Nanobody mutations at the HpaR interface

HpaR is the bacterial regulator of the homoprotocatechuate degradation operon. The site addressed here combined two helical segments, a short loop and an adjoining surface of strands.

Target sequence: MTAPKVTDRKVTDPKVTDPKVTDPKPPQIALRDFSRSLPMALMRAREATMRYFRPSLRAHGLSEQQWRVLRALAARGPIEAMALARATFLLPPSLSRILRDLGERKLIERRADQSDLRRSVIGISAAGYELIAAHAPASEAGYAEIARRFGPERLARLQAELDELEKALLDGDDPVAAPSGEAES

Starting nanobody, 125 residues: QVQLVESGGGLVQTGGSLRLSCAASGRTSSIKVMGWFRQAPGKEREFVSSILWKVGITFYANSVKGRFTISRDNAKNTVYLQMNSLKAEDTAVYYCAADLKYVWNRFDPEEYAYWGQGTQVTVSS

Numbering is sequential along each chain and follows no antibody scheme. On the target, helical A74, A75 and R76 led into loop residues G77 and P78. The strands supplied E109, R111 and V121 through I124, and another helix presented A126, Y129, E130, I132 and A133. The nanobody met this surface through CDR2 and CDR3.

All structures and binding outcomes here were computed, with no experimental measurement behind them. Each candidate was made from, and compared with, the incumbent, meaning the best design up to that point.

1. The F107R variant was predicted to bind about as tightly as the incumbent, the starting design. In CDR3, F107 had only grazed target R76, and arginine found no steady partner. Elsewhere, binder K32 gained a salt bridge to target E130, while binder I57 and N105 lost their contacts with target I132 and P78, respectively. These changes may have offset one another, and the mutation was not kept.

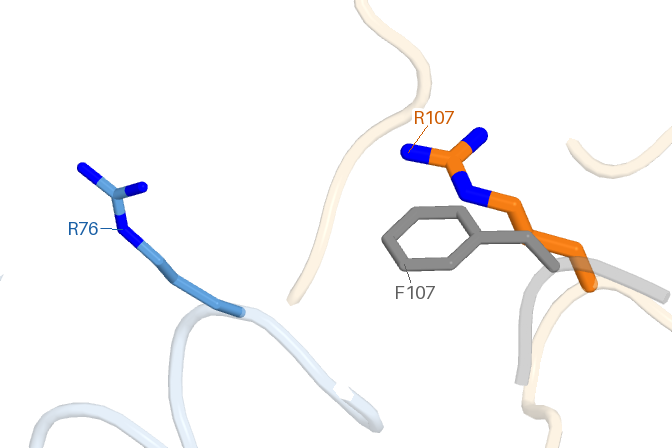
F107R near target R76, with the old side chain in gray, the new one in orange and the target in blue. Dashes in these pictures mark polar contacts in a single prediction; the description keeps to bonds found in a majority of the models.

2. Taken alone, F107Y left modelled binding about level with the incumbent. Tyrosine brushed target A75, R76 and G77, where phenylalanine had brushed only R76. Neither ring was firmly engaged, which suggested a tolerant position at the rim of the interface. F107 stayed.

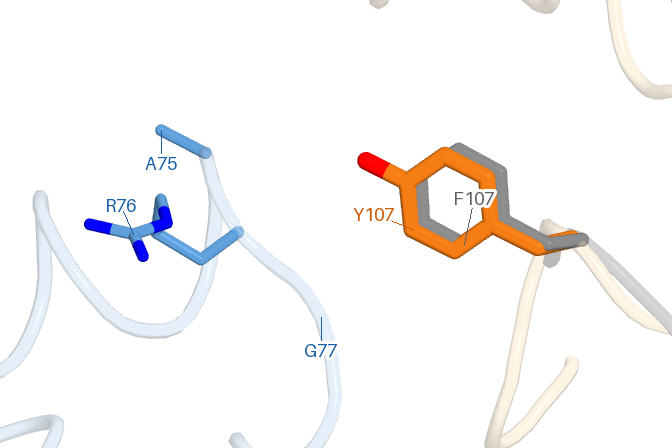
F107Y beside target A75, R76 and G77.

3. Per the model, N105L probably impaired recognition of the target. Both asparagine and leucine at this CDR3 position rested against target P78, so the contacts did not explain the loss. A more hydrophobic neighbor for the proline brought no evident advantage, and N105 was retained.

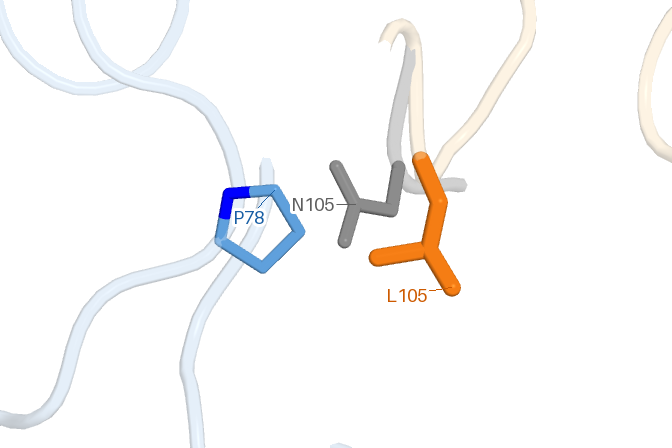
N105L next to target P78.

4. Bearing L52G, the binder was predicted to bind less strongly. The CDR2 leucine had lain against target Y129, whereas glycine, lacking a side chain, made no lasting contact. Binder F59 gained packing with target A75, and binder F107 with target R76, but these apparently did not replace the nonpolar cover on the tyrosine ring. The incumbent stood.

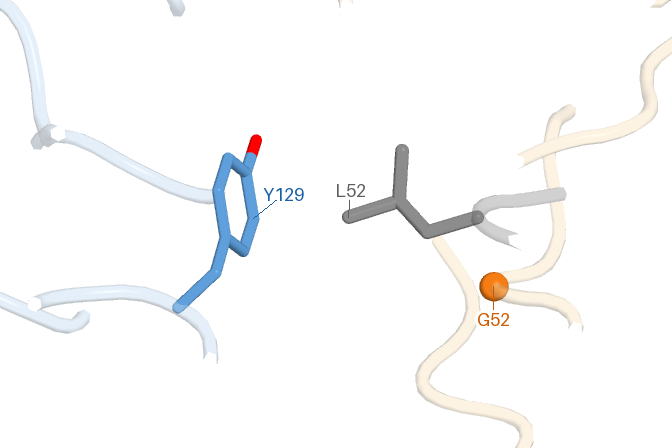
L52G alongside target Y129.

5. Introduced into the incumbent, R106I produced no net change in computed binding. The CDR3 arginine had hydrogen-bonded to the backbone of target A74 and A75, while isoleucine held no steady contact. Its binder neighbor F107, however, settled against target A75, R76 and G77, and that packing may have made up for the missing bonds. The mutation was not adopted.

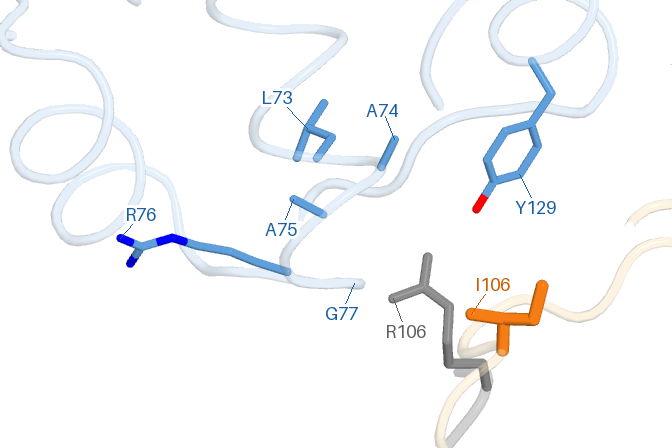
R106I with target L73 through G77 and Y129.

6. The W104Y variant was expected to bind far less tightly than the incumbent. This CDR3 tryptophan had spanned target P78, E109, R111, I122 and G123. Tyrosine kept all of these except I122 and added hydrogen bonds to the backbone of target E109 and G123. The broad indole surface seemed to matter more here than extra polar bonds, and W104 remained.

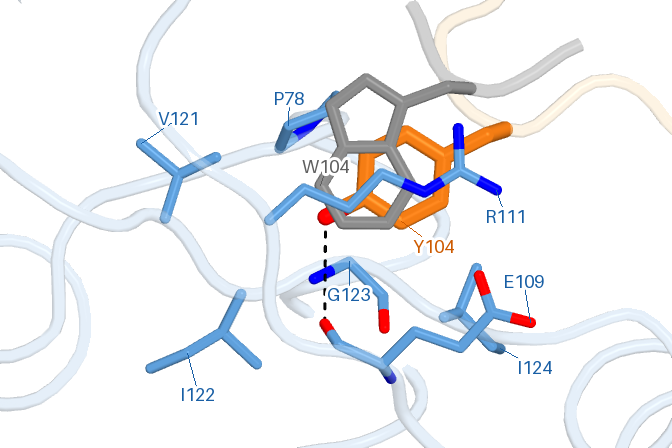
W104Y amid target P78, E109, R111 and V121 through I124.

7. The W104L variant was predicted to bind much less tightly than the incumbent. Where tryptophan had bridged the target's loop and strands, the leucine candidate could not be placed reliably, so no contacts could be assigned. Hydrophobic character alone appeared insufficient at this position, and the candidate was dropped.

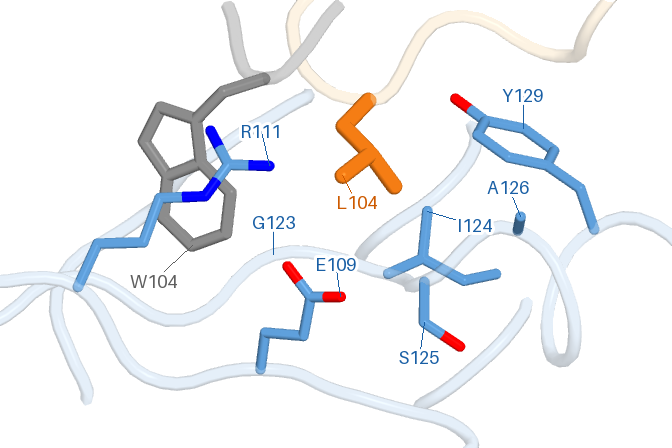
W104L with target E109, R111, G123 through A126 and Y129.

8. On its own, V55I gave about the same modelled binding as the incumbent. In CDR2, valine had touched target A133, and the larger isoleucine also reached Y129 and E130 on the same helix. The position evidently had room for another carbon, but the wider contact brought no predicted benefit. V55 was kept.

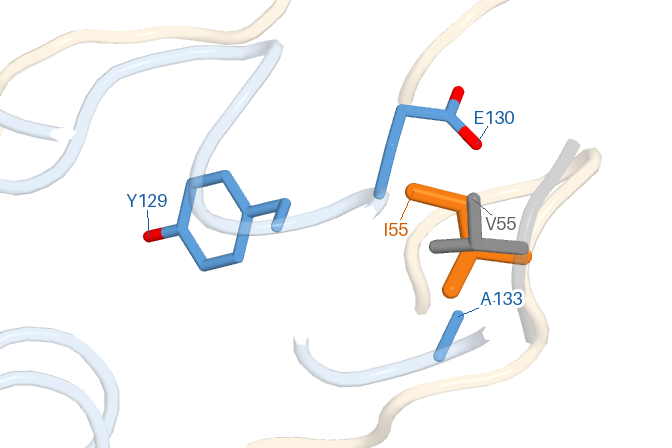
V55I beside target Y129, E130 and A133.

9. According to the model, W104D severely impaired recognition of the target. No dependable bound arrangement emerged to replace the tryptophan's packing. Although target R111 offered a possible charge partner, aspartate is short, is costly to remove from water and might have been repelled by target E109. The incumbent was unchanged.

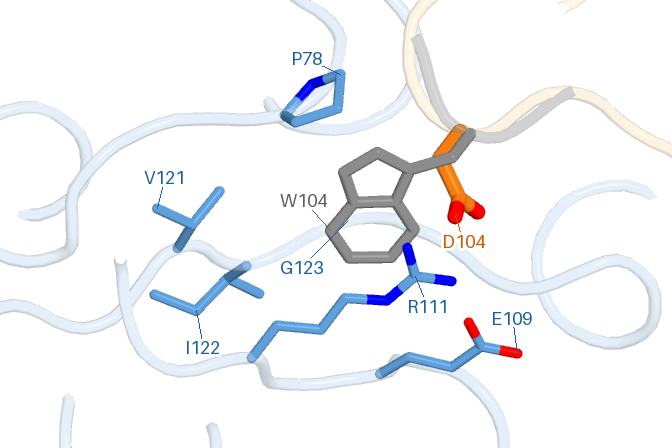
W104D laid onto the earlier design's pose, with target P78, E109, R111 and V121 through G123.

10. Carrying R106W, the binder was predicted to bind far less strongly. The new residue kept a hydrogen bond to the backbone of target A74 but lost the one to A75, while binder W104 gained a bond to the backbone of target I124. That exchange hardly explained so large a loss, since isoleucine had given up both bonds without penalty. The rigid, bulky ring may have fitted this helix end poorly, and it was rejected.

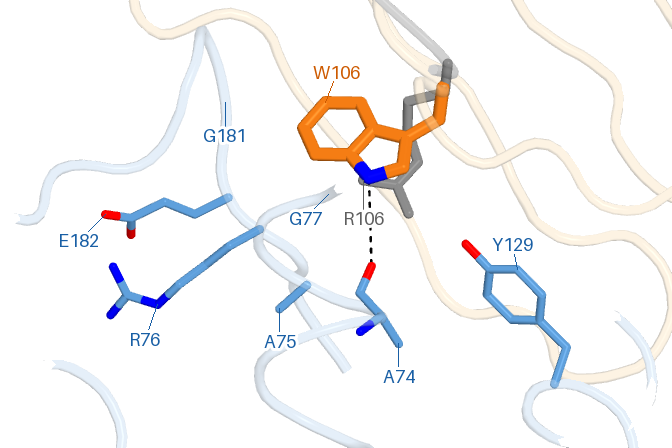
R106W with target A74 through G77, Y129, G181 and E182.

11. Introduced into the incumbent, T58I produced a gain in predicted binding. Neither threonine nor isoleucine at this CDR2 position made steady contact with the target, so the contacts offered no direct explanation. An influence on how binder neighbors I57 and F59 were presented was possible but unproven. The T58I design became the incumbent.

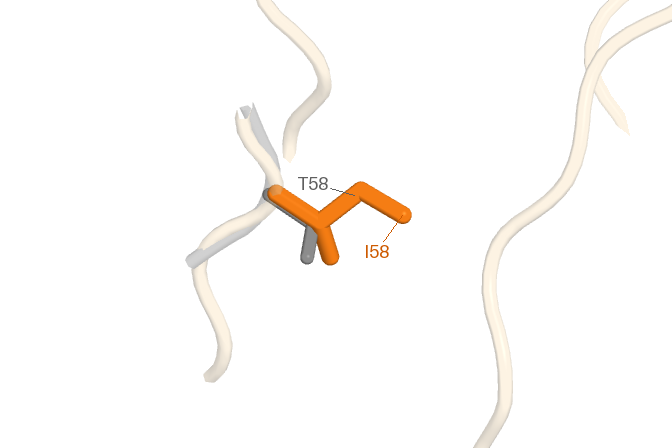
T58I, with no target residue close enough to be drawn.

12. The V55P variant was expected to bind less tightly than the new incumbent. In this background valine lay against target E130 and A133, and proline retained only A133. Proline also restricts the backbone and removes an amide hydrogen, either of which could have disturbed CDR2 in a way isoleucine had not. The mutation was set aside.

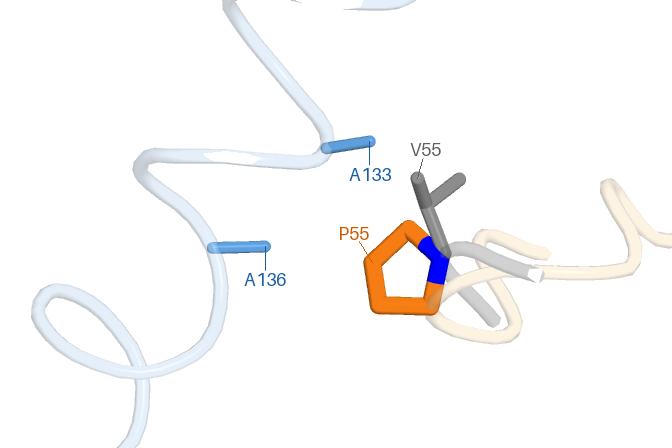
V55P near target A133 and A136, with the old binder laid onto the new pose.

13. The W104M variant was computed to bind less tightly than the incumbent. Methionine preserved contacts with target P78, E109, R111 and G123 but lost those with V121 and I122. Binder E111 also formed a salt bridge to target R111. The flexible chain seemed to cover only part of the surface that tryptophan occupied, and W104 again stayed.

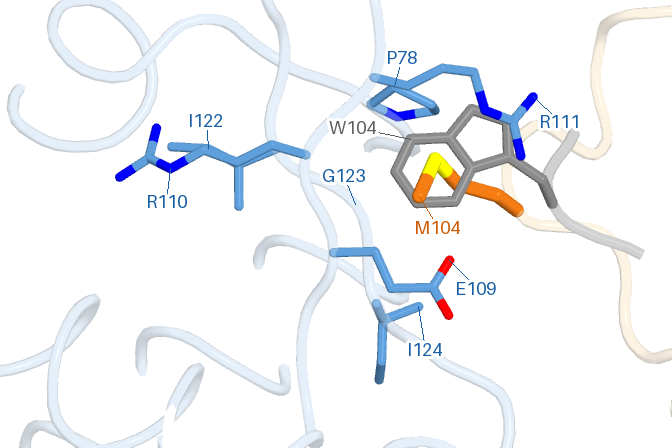
W104M amid target P78, E109 through R111 and I122 through I124.

14. As a single mutation, Y102K left predicted binding far weaker than the incumbent's. The CDR3 tyrosine had rested on target A126 and Y129; lysine instead formed a salt bridge to target E109, and the pose shifted. Binder K54 paired with target E130, binder R106 hydrogen-bonded to target Y129, and binder F107 met target R76. These mostly polar additions apparently could not replace the original packing on the helix, and the candidate was discarded.

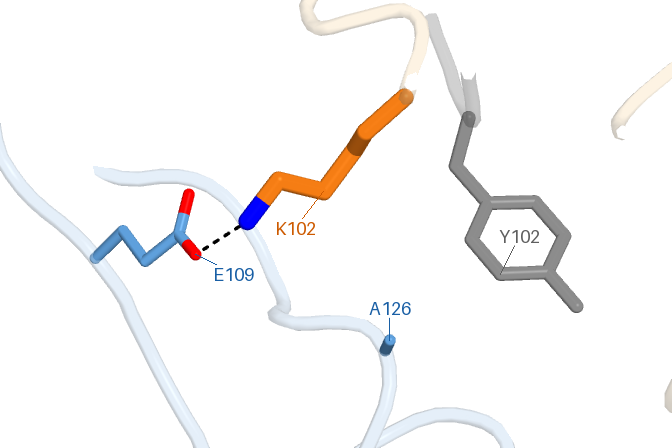
Y102K near target E109 and A126, with the old binder laid onto the new pose.

15. Per the model, N105V probably weakened recognition of the target. Valine sat against target P78 just as asparagine had, leaving the loss unexplained by contacts. Together with the leucine result, this suggested that asparagine's polarity or backbone preferences helped shape CDR3. N105 was retained.

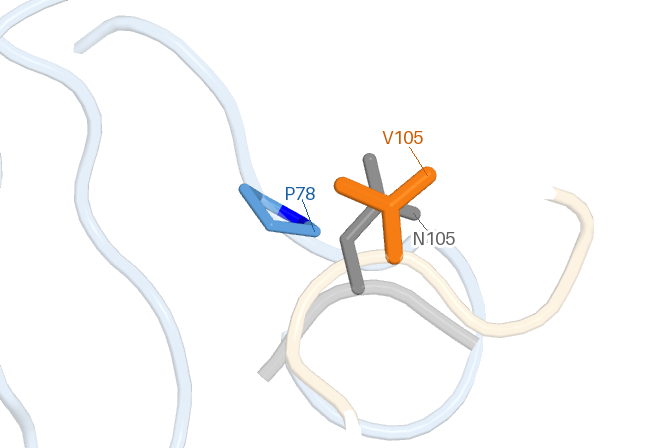
N105V next to target P78.

16. Bearing R106T, the binder was modelled as binding less strongly. Threonine lost the backbone hydrogen bonds to target A74 and A75 and found no stable substitute. Binder I57 and F59 left target Y129, and binder V55 left target E130. In exchange, F59 met target A75, while target E130 gained packing from binder Y102 and a salt bridge from binder K32. Reduced cover on Y129, without the F107 packing seen with R106I, may have accounted for the loss. R106 stayed.

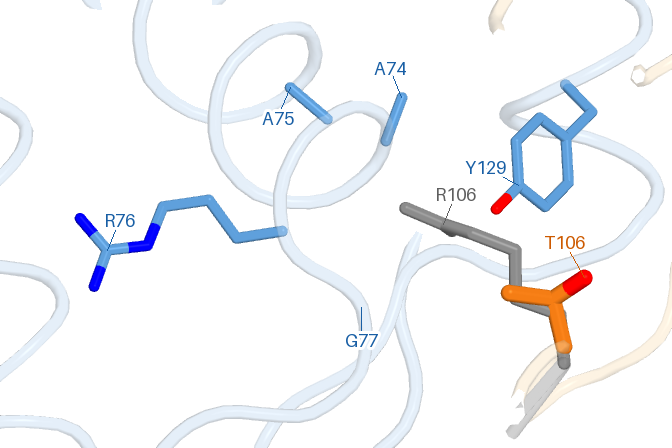
R106T with target A74 through G77 and Y129.

17. Placed in the incumbent, Y102I produced a gain in computed binding. Isoleucine contacted target A126 and Y129, the same partners as tyrosine, so the contacts alone did not show why. A compact nonpolar side chain may have fitted more snugly against the alanine methyl and tyrosine ring, consistent with the poor result for lysine. The mutation was carried forward, making T58I+Y102I the incumbent.

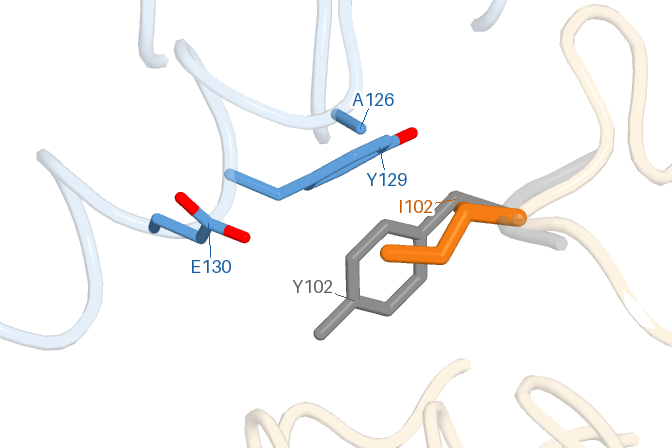
Y102I beside target A126, Y129 and E130.

18. The F59M variant was expected to bind far less tightly than the incumbent. The CDR2 phenylalanine had pressed against target Y129, whereas methionine lay against target R76. Binder I57 gained contact with target A74, but binder I102 lost target A126, and binder R106 lost its bond to the backbone of target A75. The aromatic pairing may have helped hold both loops in register, and F59 was kept.

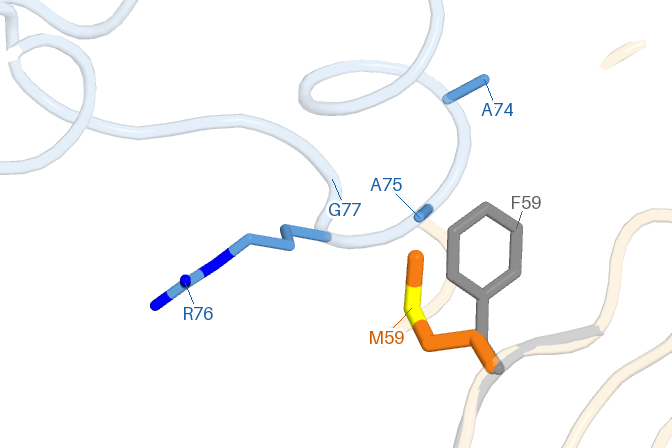
F59M near target A74 through G77, with the old binder laid onto the new pose.

The best design overall was T58I+Y102I. It was predicted to bind better than the starting nanobody, and its modelled interface carried moderate confidence.

Final sequence: QVQLVESGGGLVQTGGSLRLSCAASGRTSSIKVMGWFRQAPGKEREFVSSILWKVGIIFYANSVKGRFTISRDNAKNTVYLQMNSLKAEDTAVYYCAADLKIVWNRFDPEEYAYWGQGTQVTVSS

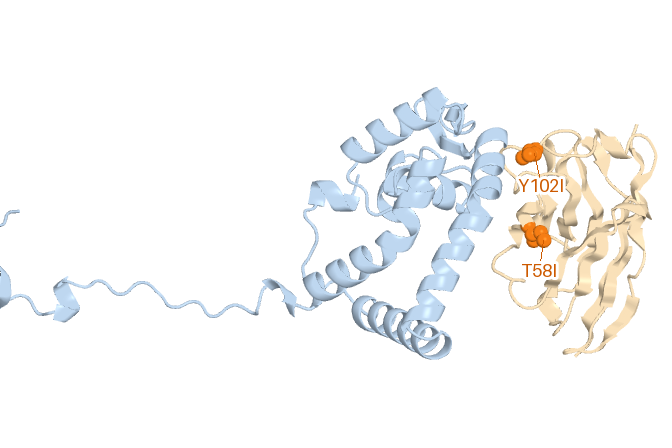
The whole final complex, with the target in pale blue, the binder in pale orange and the side chains changed by T58I+Y102I as orange spheres.

On the target's loop and strands, the predictions favored a large, flat side chain at binder position 104. Tryptophan covered target P78, E109, R111 and V121 through G123, and every replacement tried fared worse. Next to it, asparagine was preferred over leucine or valine at binder position 105.

Along the target helix around Y129, they favored nonpolar cover from binder L52, V55, I57, F59 and I102. Position 59 did better with an aromatic ring, 102 did best with isoleucine, and 55 accepted valine or isoleucine; I57 was never varied. Isoleucine was also favored at binder position 58, despite making no steady contact. At target A74 and A75, binder R106 supplied hydrogen bonds to the backbone, although isoleucine was tolerated in the starting background, as were arginine and tyrosine at binder position 107.

The predictions argued against shrinking binder W104 or placing glycine at 52, proline at 55, methionine at 59, lysine at 102, or tryptophan or threonine at 106. They also discouraged giving up the packing at positions 102 and 104 in return for new salt bridges or hydrogen bonds.